# Side-chain swaps in a minibinder against CsoR

The binder covers a mostly helical surface near the C-terminus of CsoR, a bacterial copper-sensing transcriptional repressor. Leucines, isoleucines and a methionine give this surface a hydrophobic character, with polar and charged side chains alongside them. The 67-residue minibinder lays two helices across it.

Target sequence: MEVRMEKQETEDRDFFDAESAEGDISPESCCGPRRKKRSEEEQRALLLRLKRVEGQIRGIERMVERDAYCPDILVQVSAATSALNSFNKSLLSCHIHSCVAEDIREGKDEAIDELCALLQRLMR

Starting binder: NRMQRRLLRELGKMRQEQIDELEALEAAGDPSLAAEIAKTRENIETLEDVIRILSEHFAEYNRANAQ

Predicted complex (target, then binder):
Amino acid sequence: MEVRMEKQETEDRDFFDAESAEGDISPESCCGPRRKKRSEEEQRALLLRLKRVEGQIRGIERMVERDAYCPDILVQVSAATSALNSFNKSLLSCHIHSCVAEDIREGKDEAIDELCALLQRLMR
Amino acid sequence: NRMQRRLLRELGKMRQEQIDELEALEAAGDPSLAAEIAKTRENIETLEDVIRILSEHFAEYNRANAQ
């Protein structure tokens, strides 16, 4: 079974890993030049969801290493994908409660277009 | 308010487009489309959640500001 979760090895690793994780990325970079300060509880909940996904990915790695039956691996990949989708919904909820509501209150029409574009990206 | 209604209208249109797509996929009766069907259902759920959250937020905001 040679299907990898990231697929093509070298190019995908460069595309996937290096830029998003490198330490030169400034916390204040960004889309919409601002940062939302989350409550410590919100931050902890988001990180806990990611920690679960991290564990799921490690489990999948072990299954690949021991040549587990491909359909069994795909079931676990599906579970990890669902967990990431749940994380996406939680993060989106936080964004809506903080940034979108404020921008709409201030009459910023681009907030509507920005949210719709984000949603279309998440739905692909 | 008008901005709030515009946003909810745009989201409702996106939701309806996904519903129409789901109906077309299901009407094809093709088992090979199962993954596309599942994704489209997930998209509808996401849009419904977003609409609900925004509607609740707008109602709360409007009450707090009274204008």
């Amino acid at each position: 079974m040679e299907v990898r979760m990231e697929k093509q090895e070298t190019e995908d690793r460069d595309f996937f890993d290096a830029e998003s994780a490198e330490g030169d990325i400034s916390p204040e970079s960004c889309c919409g030049p601002r940062r939302k300060k989350r409550s410590e509880e919100e931050q902890r909940a988001l990180l806990l969801r990611l920690k679960r996904v991290e564990g799921q990915i490690r489990g999948i790695e072990r299954m690949v290493e021991r040549d587990a039956y491909c359909p069994d691996i795909l079931v676990q990949v599906s579970a990890a994908t669902s967990a990431l989708n749940s994380f996406n919904k939680s993060l989106l909820s936080c964004h809506i409660h903080s940034c979108v509501a404020e921008d709409i209150r201030e009459g910023k029409d681009e907030a509507i277009d920005e949210l719709c574009a984000l949603l279309q990206r998440l739905m692909r | 308010n008008r901005m709030q209604r515009r946003l909810l209208r745009e989201l409702g249109k996106m939701r309806q487009e996904q519903i129409d797509e789901l109906e077309a996929l299901e009407a094809a009766g093709d088992p090979s489309l199962a993954a596309e069907i599942a994704k489209t259902r997930e998209n509808i759920e996401t849009l419904e959640d977003v609409i609900r959250i925004l509607s609740e937020h707008f109602a709360e905001y409007n009450r707090a500001n009274a204008q």

All structures and binding outcomes described here are computed, and none is measured. Each mutant is compared with the template, the best design so far. Residues numbered up to 67 belong to the binder, and those from 85 upward belong to the target.

Mutant 1. K39L+L54K ranks lower than the starting design. On helix 2, K39 hydrogen-bonds to the backbone of target L122 and rests against M123, whereas leucine only grazes R124. K54 keeps the contact with target I96 and adds a backbone hydrogen bond, but places a charge beside a hydrophobic side chain. Either swap could be responsible.

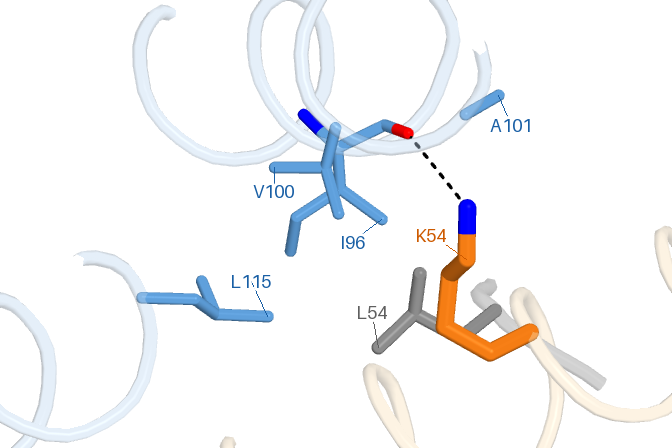
L54K near target I96, V100, A101 and L115, with the old side chain gray, the new one orange and target residues blue. Throughout, dashed lines are the polar contacts of just the one model drawn; the text follows the consensus of the predictions, so the two can differ.

Mutant 2. E42S leaves predicted binding about the same. The helix 2 glutamate touches and hydrogen-bonds to target N85, while serine bonds to K89 instead. One polar contact seems to substitute for another, and the template stays.

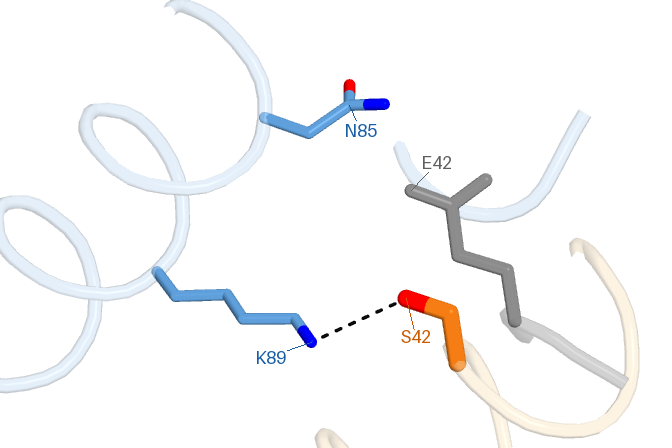
E42S beside target N85 and K89.

Mutant 3. L7F+E10D underperforms in silico. On helix 1, L7 nestles against target I104, I112 and L115, and phenylalanine loses I104. Shortening E10 removes its faint contact with I112 and C116. The rigid ring may fit this aliphatic patch less well, though the two effects cannot be separated.

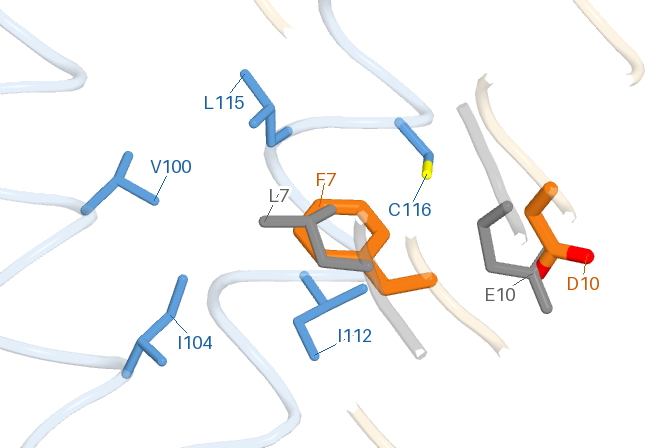
L7F+E10D with target V100, I104, I112, L115 and C116.

Mutant 4. M3L+P31G ranks about level with the template and is not kept. M3, early in helix 1, reaches target I104, G107 and D109, while leucine retains only G107. Loop position 31 has no lasting target contact either way. The extra reach of methionine appears to matter little.

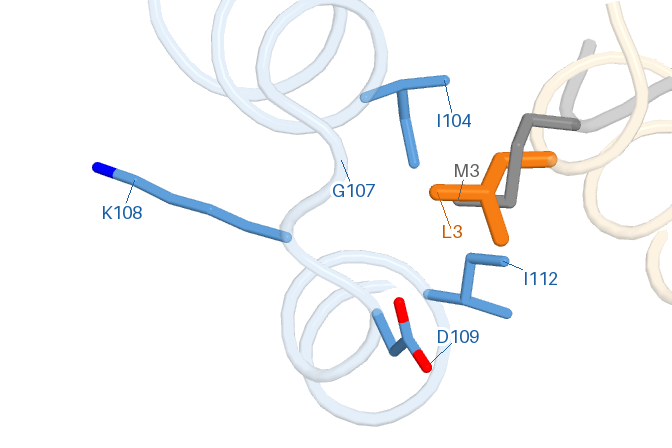
M3L near target I104, G107, D109 and I112.

Mutant 5. I53Q is predicted to strengthen binding. The helix 2 isoleucine lies against target S93 and H97, polar residues with which its side chain cannot hydrogen-bond. Glutamine preserves that packing and bonds to both, which probably explains the gain. This mutant becomes the template.

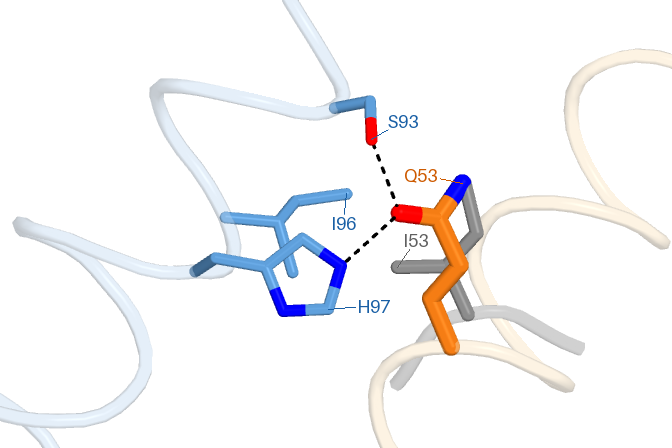
I53Q with target S93, I96 and H97.

Mutant 6. With R6L, predicted binding is weaker. In the template, R6 on helix 1 leans on target I112 and forms a salt bridge with D113. Leucine keeps the hydrophobic contact but cannot pair with the acid, the likely source of the loss.

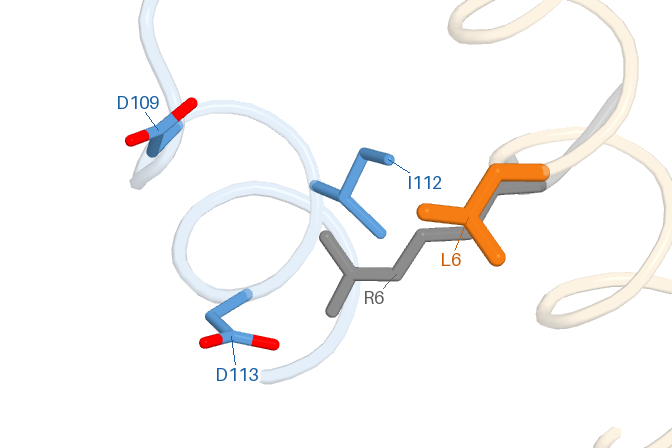
R6L near target D109, I112 and D113.

Mutant 7. L7F+K39M ranks far worse. F7 touches target V100, I112 and L115 but again gives up I104. M39 loses lysine's hold on the L122 backbone and M123, and merely brushes R124. Elsewhere, binder H57 gains contact with target H97 while Q53 loses its hydrogen bond to it, so the damage may have several sources.

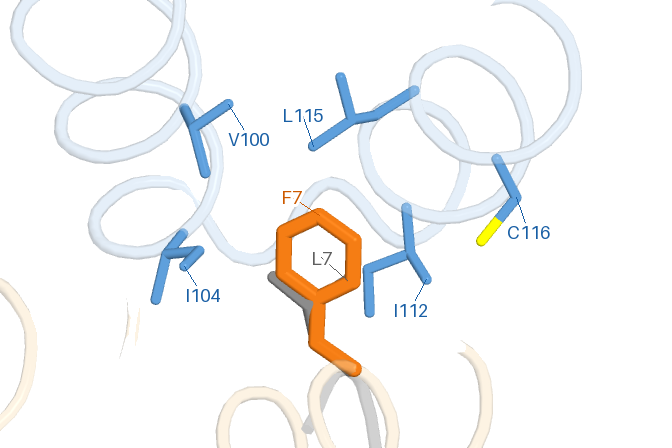
L7F among target V100, I104, I112 and L115.

Mutant 8. T46W ranks lower. The helix 2 threonine scarcely reaches target K89 and L92, whereas tryptophan presses against both, as well as L119, L122 and M123. However, binder K39 shifts from L122 and M123 to R124. The bulky ring may crowd this region, a reminder that more contact need not mean a better fit.

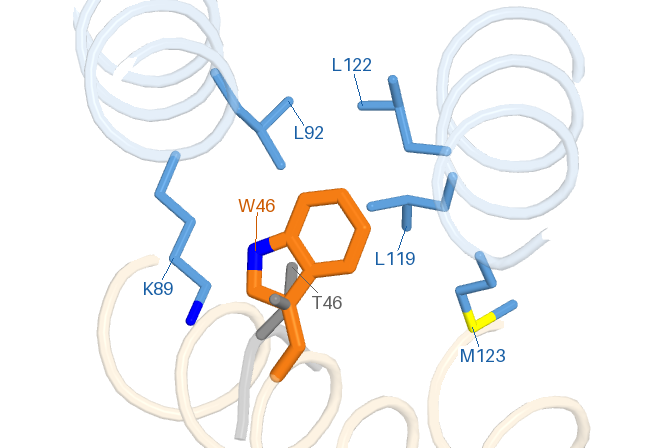
T46W with target K89, L92, L119, L122 and M123.

Mutant 9. N43Y+H57I makes little difference to the ranking and is set aside. On helix 2, Y43 stays against target M123 and adds L119, but forfeits asparagine's backbone hydrogen bond. I57 exchanges histidine's A101 contact and R105 hydrogen bond for packing against I96 and H97. Binder K39 also lets go of L122 and M123. Gains and losses may cancel.

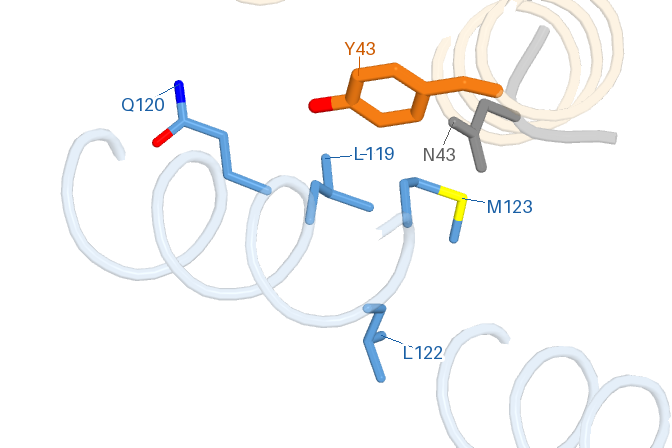
N43Y near target L119, Q120, L122 and M123.

Mutant 10. K39D+Y61E outperforms the template in silico. D39 leaves target L122 and M123 for R124, and the hydrogen bond from binder N43 moves to the R124 backbone. Farther along helix 2, E61 replaces tyrosine's packing against target R105 with a salt bridge. Acids facing arginines plausibly help, and both swaps are carried forward.

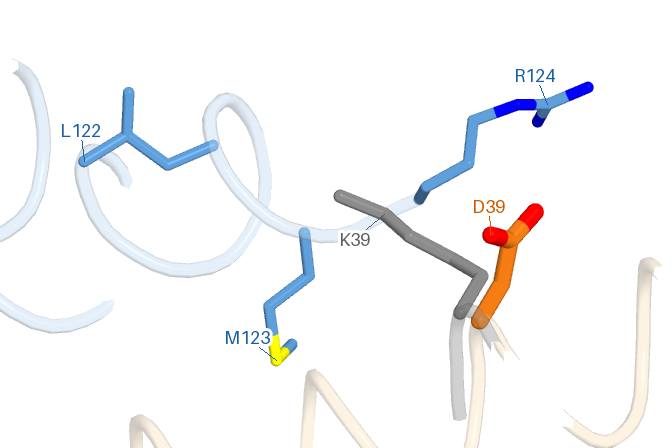
K39D beside target L122, M123 and R124.

Mutant 11. For D39Q+N43W, predicted binding is far weaker. Q39 has no persistent contact to replace that of aspartate with target R124. W43 lies against L122 and M123 but loses the hydrogen bond to the R124 backbone, and binder V50 parts from L119. Releasing the target's last residue while adding bulk nearby may unsettle the interface.

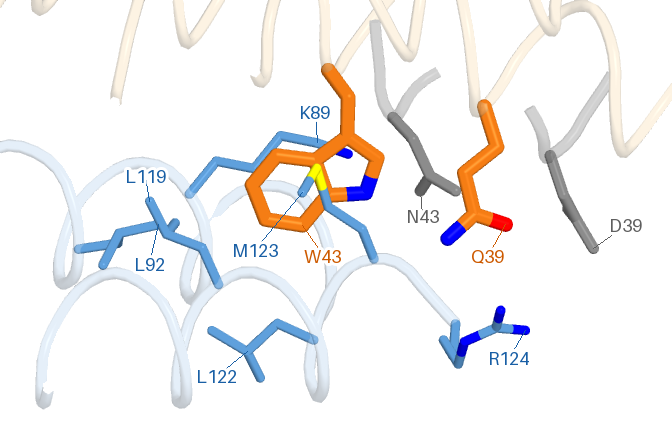
D39Q+N43W with target L119, L122, M123 and R124.

Mutant 12. D39K ranks about the same, so D39 stays. The restored lysine trades target R124 for its earlier contacts with L122 and M123, and binder N43 returns to the M123 backbone. Because this reversal keeps E61 at no clear cost, Y61E probably supplies most of the gain in mutant 10.

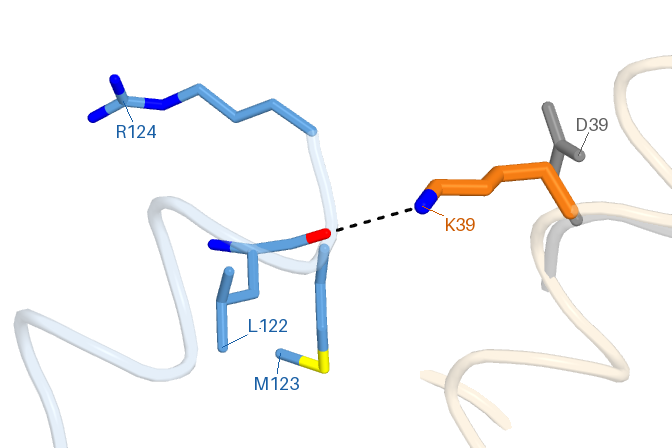
D39K beside target L122, M123 and R124.

Mutant 13. L11F+L47F ranks far lower. In the template, L11 on helix 1 skims target C116 and L119, and L47 on helix 2 meets M123. The mutant cannot be placed reliably on the target, so contacts do not explain the result. One possibility is that the larger rings disturb packing between the binder's helices.

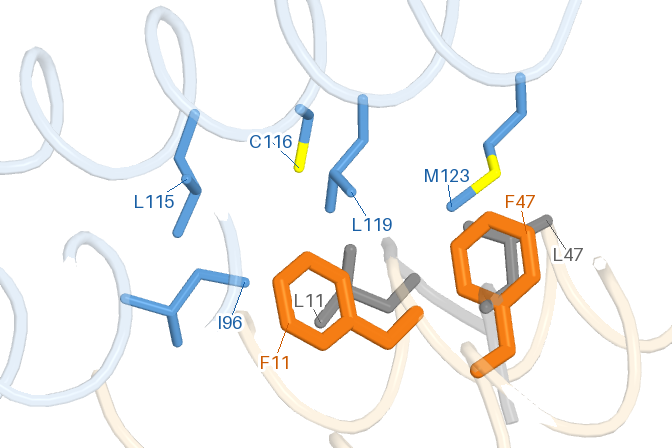
L11F+L47F with target I96, L115, C116, L119 and M123.

Mutant 14. E17N+Q53N is predicted to weaken binding greatly. Position 17 on helix 1 has no stable target contact before or after. N53 still bonds to target H97 but loses S93, perhaps because it is a carbon shorter than glutamine. Binder D39 also loses R124, and helix 1 contacts shift. Asparagine suits helices poorly, so either swap could contribute.

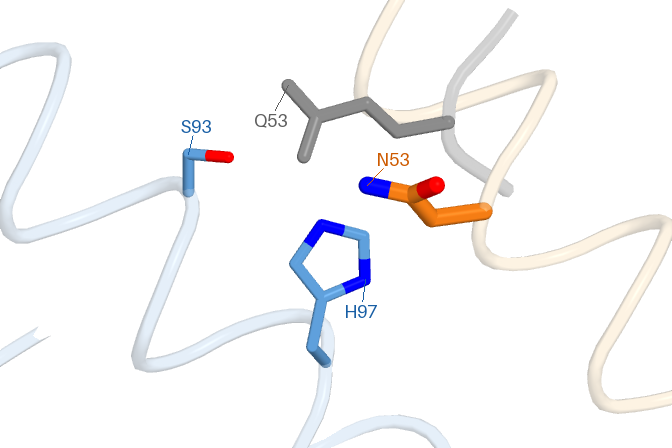
Q53N with target S93 and H97.

Mutant 15. E42Y+H57I ranks higher. Y42 gives up a salt bridge with target K89 to lie against N85, K89 and R124, whose side chains can line an aromatic ring. I57 moves from A101 to I96 and H97, while binder R6 loses its bridge to D109. Improved packing may outweigh the lost charge pairs, although neither swap is tested alone. Both enter the template.

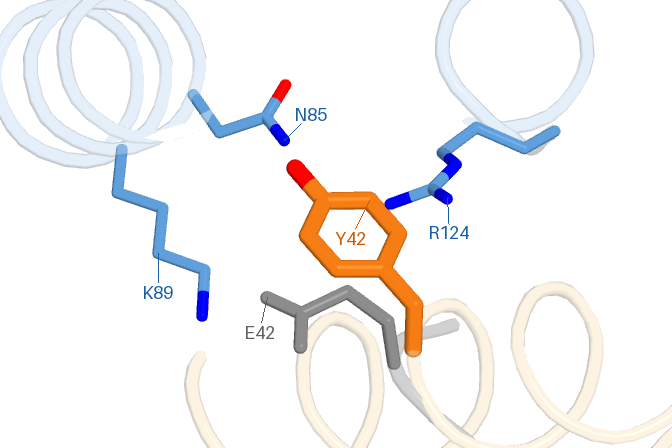
E42Y among target N85, K89 and R124.

Mutant 16. E10R leaves the ranking essentially unchanged and is not adopted. Arginine keeps glutamate's contact with target I112, adds C116 and forms a salt bridge with D113. Binder M14 meanwhile loses target Q120, which may offset those additions.

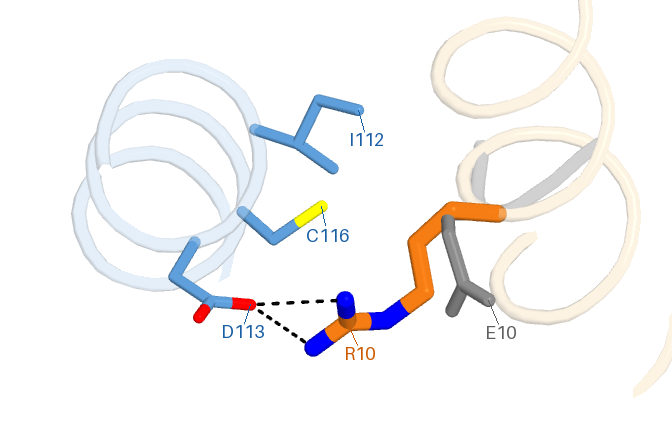
E10R near target I112, D113 and C116.

Mutant 17. R6A+L7Y underperforms in silico. Alanine hardly reaches target I112, where arginine rests. Y7 retains leucine's partners, adds A111 and hydrogen-bonds to the I112 backbone, but binder M3 loses I104 and I112. Trimming one side chain and enlarging its neighbor may loosen the start of helix 1.

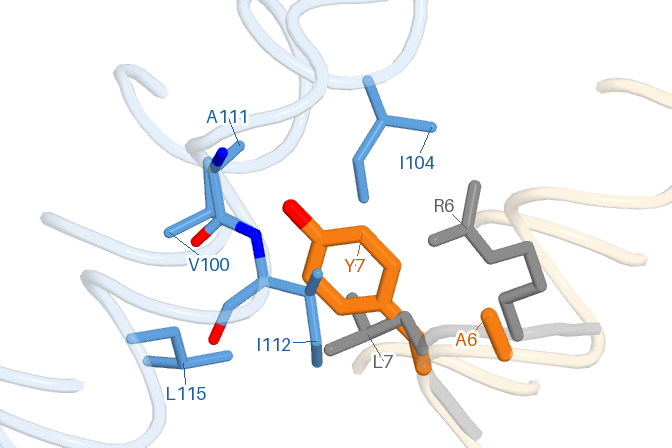
R6A+L7Y with target V100, I104, A111, I112 and L115.

The best design overall is mutant 15, which carries K39D+E42Y+I53Q+H57I+Y61E. It ranks far better than the starting binder, and its interface is predicted with confidence.

Final binder: NRMQRRLLRELGKMRQEQIDELEALEAAGDPSLAAEIADTRYNIETLEDVIRQLSEIFAEENRANAQ

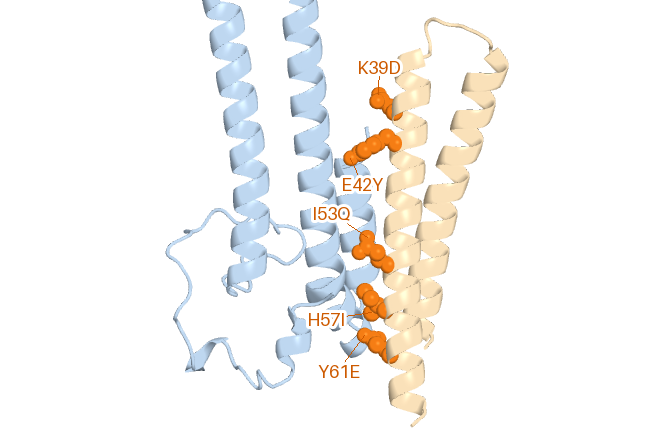
The final complex, with the target pale blue, the binder pale orange and side chains that differ from the start as orange spheres.

Against this target, the predictions favor a largely aliphatic center with well-matched polar residues around it. Binder L7 covers target I104, I112 and L115, while V50, L54 and I57 gather around I96, and L47 meets M123. The clearest preferences are glutamine at binder position 53, facing S93 and H97, and glutamate at 61, facing R105. Tyrosine at 42 and isoleucine at 57 are favored as a pair. Arginine at 6 is preferred to leucine, and either lysine or aspartate at 39 can engage the target's C-terminal tail, alongside the backbone hydrogen bond from N43.

The predictions disfavor tryptophan at 46. Mutants with aromatic rings at 7 or at 11 and 47, tryptophan at 43, an uncharged residue at 39, asparagine at 53 or lysine at 54 also rank lower. These are reasonable choices to avoid, though the evidence against each comes only from paired swaps.